The surface that this nanobody covers runs along one helix, through a short loop and into the start of the next helix. It belongs to a PapB/FocB family transcriptional regulator of fimbrial expression from Escherichia coli.

Target sequence: MCKDDTKCCPKINSNELYPGGVDEKHFLLLVSIAPIYSVNVYKSLRAYFVEGRSRRYICDNYKINNGYLTVSINKINNLHRSLIRILRYYV

Starting nanobody: QVQLVESGGGLVQAGGSLRLSCAASGIQFSDVSGAWYRQDPGKQRALVARIALIGHAMYDDSVKGRFTISRDNAKNTVHLQMNSLKPEDTAVYYCNALELDSLSEYWGQGTQVTVSS

Residues are numbered sequentially along each chain, without an antibody numbering scheme. All structures and changes in binding described here are computed predictions, and none has been measured.

At the start, the nanobody's CDR3 lies against the target's first helix, from E24 to L29. CDR2 follows the target from S32 through the loop to Y42, and framework residue L47 meets the target's V39. Each round makes swaps in the nanobody and compares the variant with the parent, the best design up to that point.

The first round combines H56→N and Y59→H in CDR2, and the variant is a poorer predicted binder. In the parent, H56 rests against the target's I33 and P35 and hydrogen-bonds to the backbone of A34, while Y59 pairs its backbone with target residues Y37 and V39. The variant cannot be placed reliably, so its contacts are unknown. Both new side chains are smaller, and asparagine lacks a ring to lay against the loop.

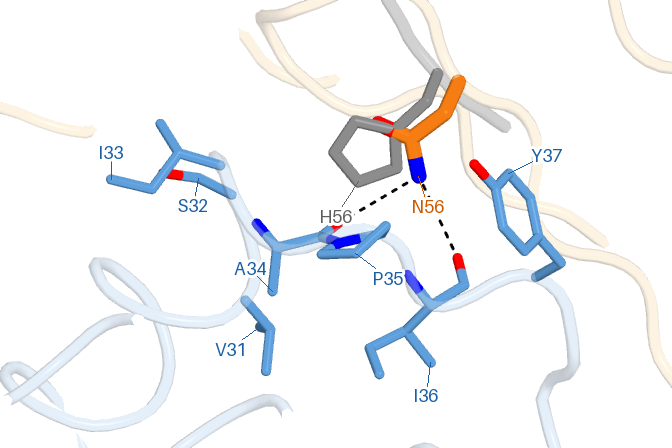
H56→N beside target residues V31 to Y37, with the old side chain in gray, the new one in orange and the target in blue. These views use one predicted model apiece and draw its polar contacts as dashes; some don't hold up in repeat predictions, and the text doesn't count them.

In CDR3, D101→T with L103→I also gives a poorer predicted binder. The parent's D101 hydrogen-bonds through its backbone to the target's K25, and L103 leans on E24 and K25. The variant's position on the target is uncertain. Losing a negative charge near a lysine could matter, but the two swaps cannot be separated.

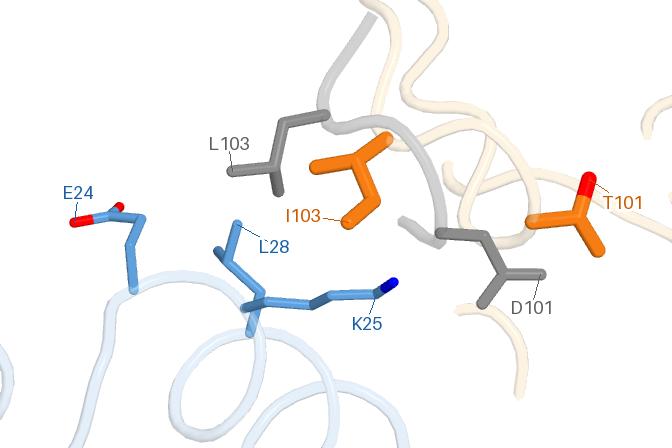
D101→T and L103→I, overlaid on the parent's pose, near target residues E24, K25 and L28.

With I54→N and M58→V, the nanobody is a much poorer predicted binder. I54 covers the target's I33, and the long, flexible M58 reaches across target residues I36, Y37, S38, V39 and Y42. No dependable pose emerges for the variant. Asparagine is a polar partner for an isoleucine, and valine is probably too short to span what methionine does.

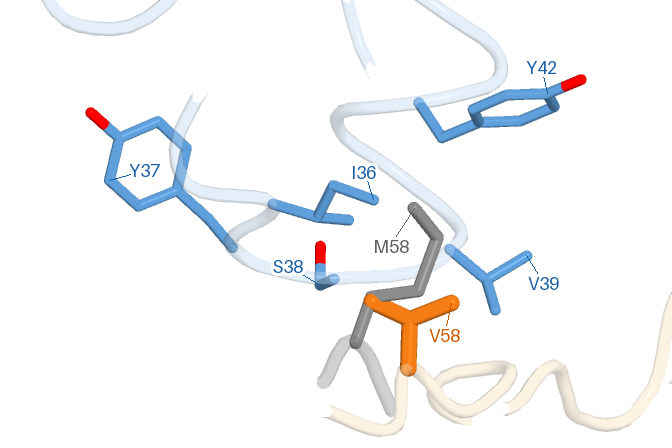
M58→V among target residues I36, Y37, S38, V39 and Y42.

A52→S and Y59→F yield an about equally good predicted binder, and the parent stays. S52 keeps alanine's contact with the target's S32 and adds a hydrogen bond to its backbone, while H56 slips off the target's I33. F59 retains the backbone pairing with Y37 and V39, which suggests that the tyrosine hydroxyl is dispensable.

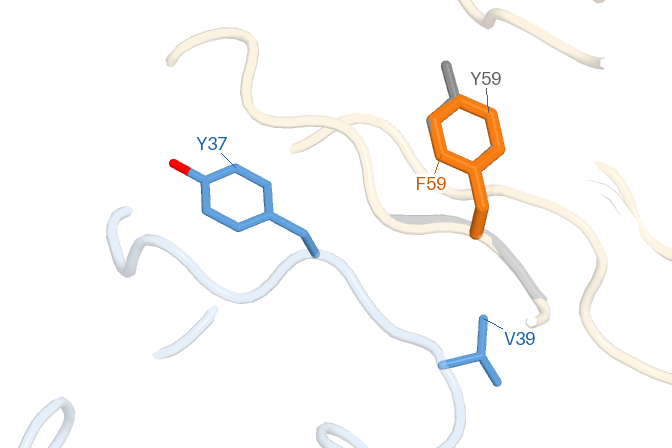
Y59→F beside target residues Y37 and V39.

Next come H56→G and M58→D, which make a far poorer predicted binder with no trustworthy pose. Glycine removes the ring that lay against the target's P35. Aspartate puts a short, charged group where methionine met the largely nonpolar surface around the target's I36, V39 and Y42. Either loss could plausibly unseat CDR2.

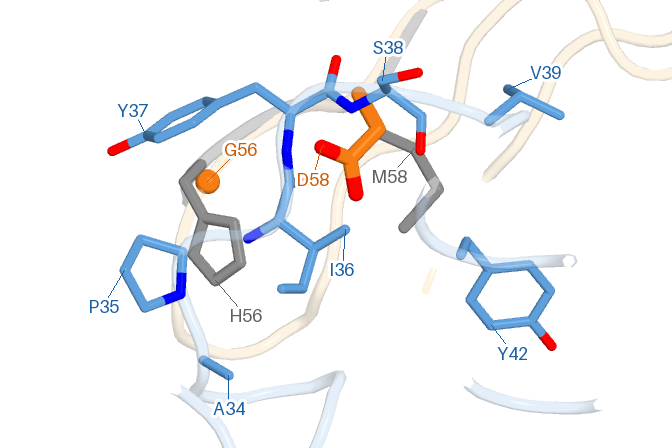
H56→G and M58→D, overlaid on the parent's pose, along target residues A34 to V39 and Y42.

The pair H56→Y and L100→W is neither a better nor a poorer predicted binder to any clear degree. Y56 gives up histidine's hydrogen bond but lies along the target's I33, A34, P35 and Y37, and the nanobody's L53 gains a backbone bond to S32. In CDR3, W100 keeps the target's L29 but loses L28, and D101 lets go of K25. Gains in one loop may offset losses in the other, and neither swap is kept.

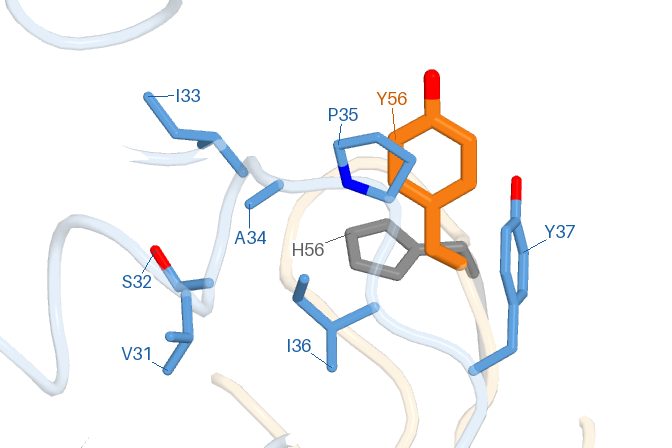
H56→Y beside target residues V31 to Y37.

L100→P together with L103→I likewise produces a comparable predicted binder, leaving the parent in place. Proline touches the same target leucines, L28 and L29, so a compact nonpolar residue seems sufficient here. I103 adds the target's L28 to its contacts with E24 and K25. In CDR2, L53 gains the backbone bond to the target's S32, and H56 shifts from I33 to Y37.

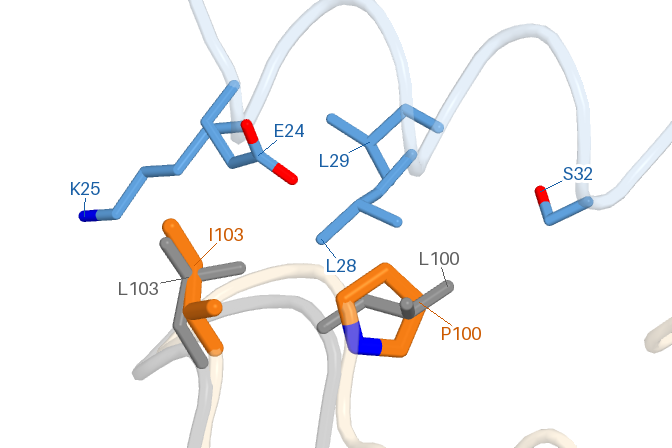
L100→P and L103→I against target residues E24, K25, L28, L29 and S32.

The swaps A52→N and H56→F give a much better predicted binder, which becomes the parent. Where alanine merely touched the target's S32, N52 also hydrogen-bonds to the backbone of V31, S32 and A34. An amide suits the end of a helix, where backbone groups run out of helical partners. F56 loses histidine's bond to A34 but lays its ring along the target's A34, P35 and Y37, and L53 pairs its backbone with S32. The swaps may complement each other, with asparagine supplying hydrogen bonds and phenylalanine covering the loop.

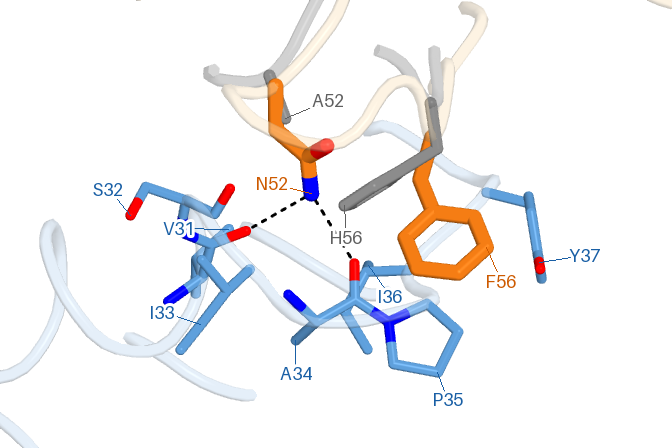
A52→N and H56→F beside target residues V31 to Y37.

Adding A57→L and L103→I makes a better predicted binder again, and both are carried forward. L57, like the alanine before it, only grazes the target's I36 and Y37. Position 103 stays on the target's K25 and trades L28 for L29. The nanobody's D60 now reaches V39 and its L100 reaches S32, although D101 loses its bond to K25. These small shifts do not clearly explain the gain, and L103→I has appeared before without improving a design.

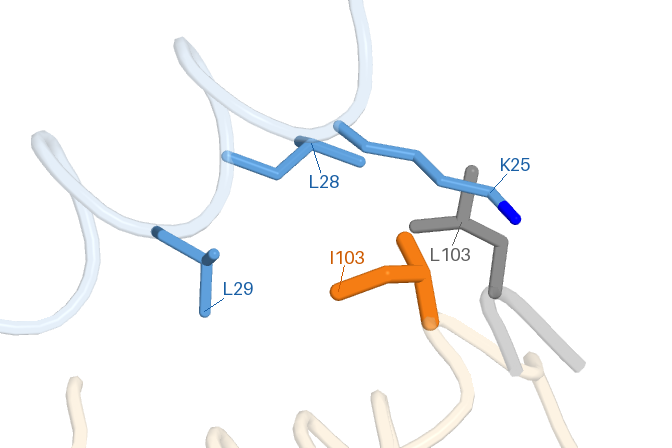
L103→I near target residues K25, L28 and L29.

When M58→D is paired with E99→D, the result is a much poorer predicted binder that cannot be positioned with confidence. E99 has no lasting contact with the target, and its replacement keeps the charge. Suspicion therefore falls mainly on D58, which would be costly to bury against the target's I36, V39 and Y42.

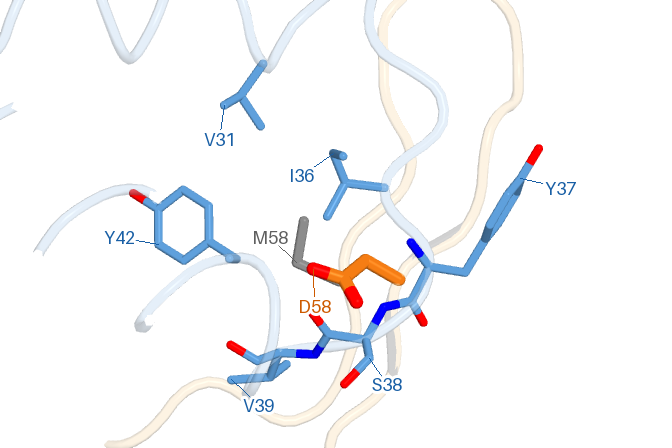
M58→D, overlaid on the parent's pose, among target residues V31, I36 to V39 and Y42.

L53→Y and I103→L make the nanobody a far poorer predicted binder. Y53 still touches the target's S32 but loses the backbone bond to it, and neighboring N52 loses its bonds to V31 and A34. The bulky ring may push this part of CDR2 out of position. In CDR3, L103 keeps only the target's K25, and L100 leaves S32.

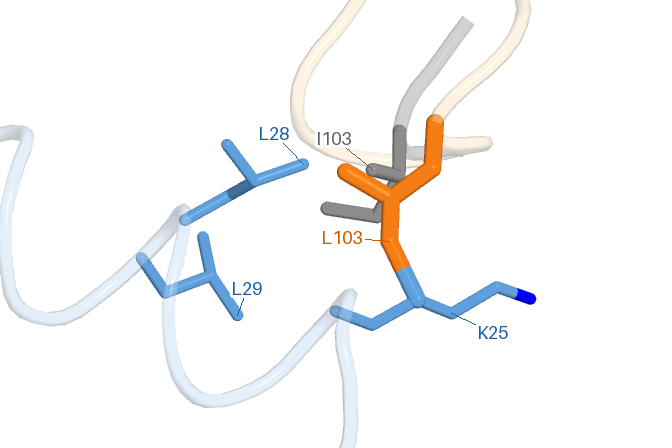
I103→L near target residues K25, L28 and L29.

A much poorer predicted binder also comes from R50→W and L57→F. R50 only brushes the target's Y42, whereas W50 presses against both V31 and Y42. F57 remains as marginal to the target's I36 and Y37 as leucine was. The contacts do not account for the decline, and they show that touching more of the target need not improve a design.

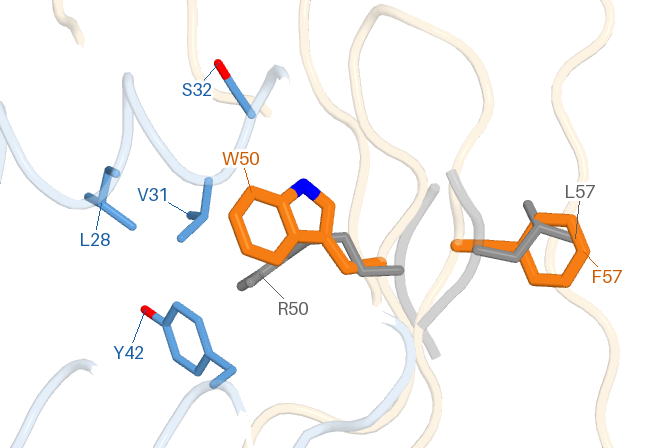
R50→W and L57→F, shown with target residues L28, V31, S32 and Y42.

With I54→S and S102→Y, the variant is a far poorer predicted binder than the parent. Serine makes only glancing contact with the target's I33, which isoleucine covered, and the side chain of L53 comes away from S32. Y102 finds no stable partner, where serine had at least skimmed the target's K25. As with asparagine earlier, a polar residue at 54 seems a poor match for I33.

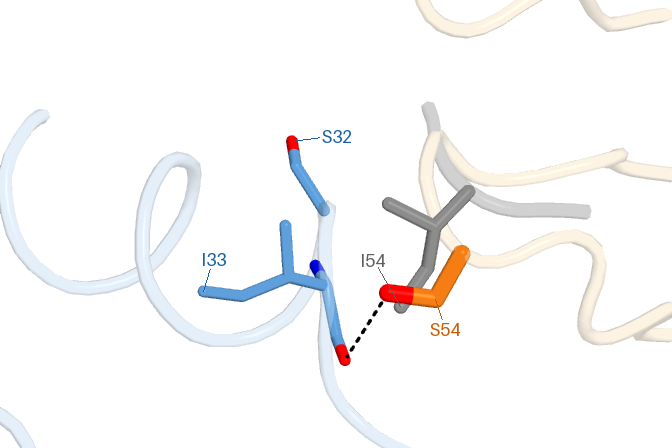
I54→S beside target residues S32 and I33.

F56→S and M58→D give a much poorer predicted binder, again without a reliable pose. In the parent, these two nanobody residues together cover the target from I33 to V39, as well as Y42. Small polar replacements would leave much of that nonpolar surface uncovered, though the share due to each is unknown.

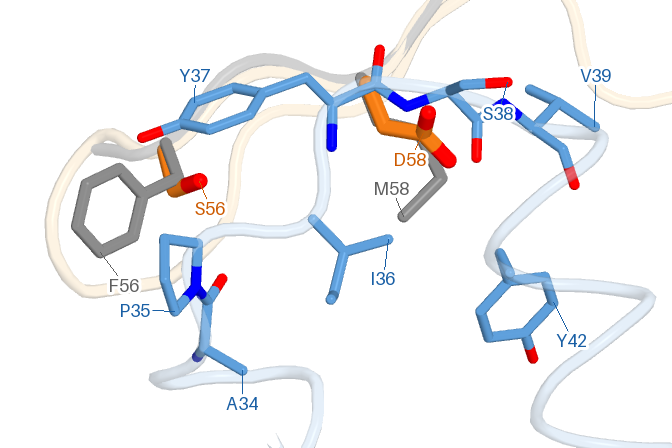
F56→S and M58→D, overlaid on the parent's pose, along target residues A34 to V39 and Y42.

The combination of S33→L in CDR1 and I54→V is a better predicted binder and becomes the parent. The nanobody's L33 settles against the target's S32, which serine hardly reached. V54 is smaller than isoleucine but still nonpolar, and it holds on to the target's I33. In CDR3, L100 and I103 regain the target's L28 and D101 recovers its bond to K25, while the contacts of I103 with L29 and of D60 with V39 lapse. The longer reach from CDR1 may help, but neither swap is tested alone.

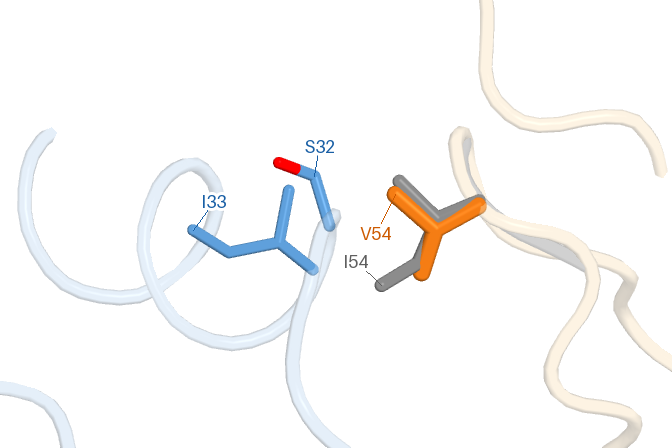
I54→V beside target residues S32 and I33.

L53→I and L98→V leave the nanobody about as good a predicted binder as before, and are not adopted. I53 preserves the backbone bond to the target's S32 and, along with F56, picks up I33. The shorter V98 no longer reaches the target's L28, L100 loses it too, and D101 releases K25. Closer contact in CDR2 may balance a looser CDR3.

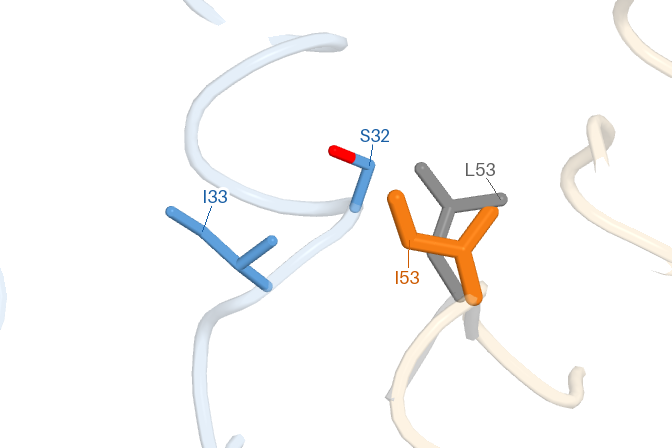
L53→I beside target residues S32 and I33.

N52→L with I103→L results in a much poorer predicted binder. Leucine is close to asparagine in size and still touches the target's S32, but its side chain cannot hydrogen-bond to the backbone of V31, S32 or A34. The nanobody's L33 and L100 both leave S32, and L103 exchanges the target's K25 and L28 for E24. The lost amide is a likely cause, although I103→L has now featured in two large declines.

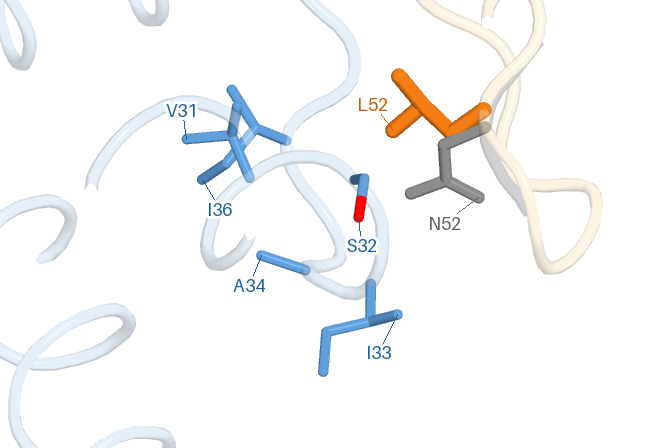
N52→L beside target residues V31, S32, I33, A34 and I36.

The best design overall carries S33→L, A52→N, I54→V, H56→F, A57→L and L103→I. It is a much better predicted binder than the starting nanobody, and its interface is modelled with confidence.

Final nanobody: QVQLVESGGGLVQAGGSLRLSCAASGIQFSDVLGAWYRQDPGKQRALVARINLVGFLMYDDSVKGRFTISRDNAKNTVHLQMNSLKPEDTAVYYCNALELDSISEYWGQGTQVTVSS

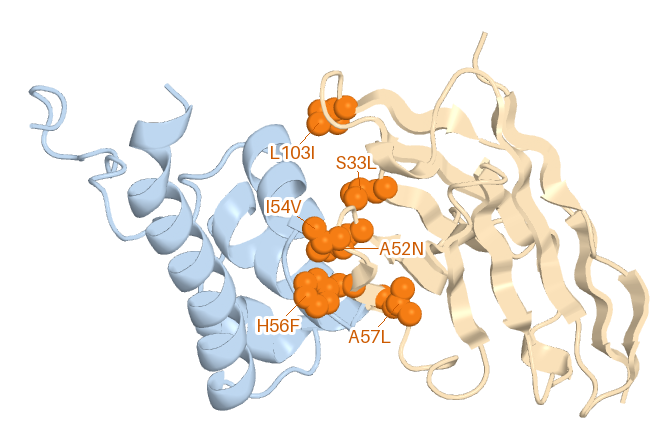
The whole final complex, with the target in pale blue, the nanobody in pale orange and the side chains that differ from the start as orange spheres.

Since the swaps all come in pairs, the preference at any one position is an inference. The predictions favor a CDR2 that hydrogen-bonds to the target's backbone and covers the nonpolar side chains around it. That means asparagine at nanobody position 52 for the backbone of V31, S32 and A34, and leucine or isoleucine at 53 with its backbone paired to S32. It also means valine or isoleucine at 54 against I33, phenylalanine at 56 along P35 and Y37, and methionine at 58 reaching from I36 to Y42. Tyrosine or phenylalanine at 59 maintains the backbone pairing with Y37 and V39.

Around this core, the favored design places the nanobody's L33 against the target's S32 and its L47 against V39. Aliphatic CDR3 residues at 98, 100 and 103 cover the helix around L28 and L29, with isoleucine preferred at 103 in the later designs. The predictions argue against polar residues at 54, small side chains at 56, short or charged ones at 58 and leucine at 52, and they give no support to bulky aromatics at 50, 53, 57 or 102.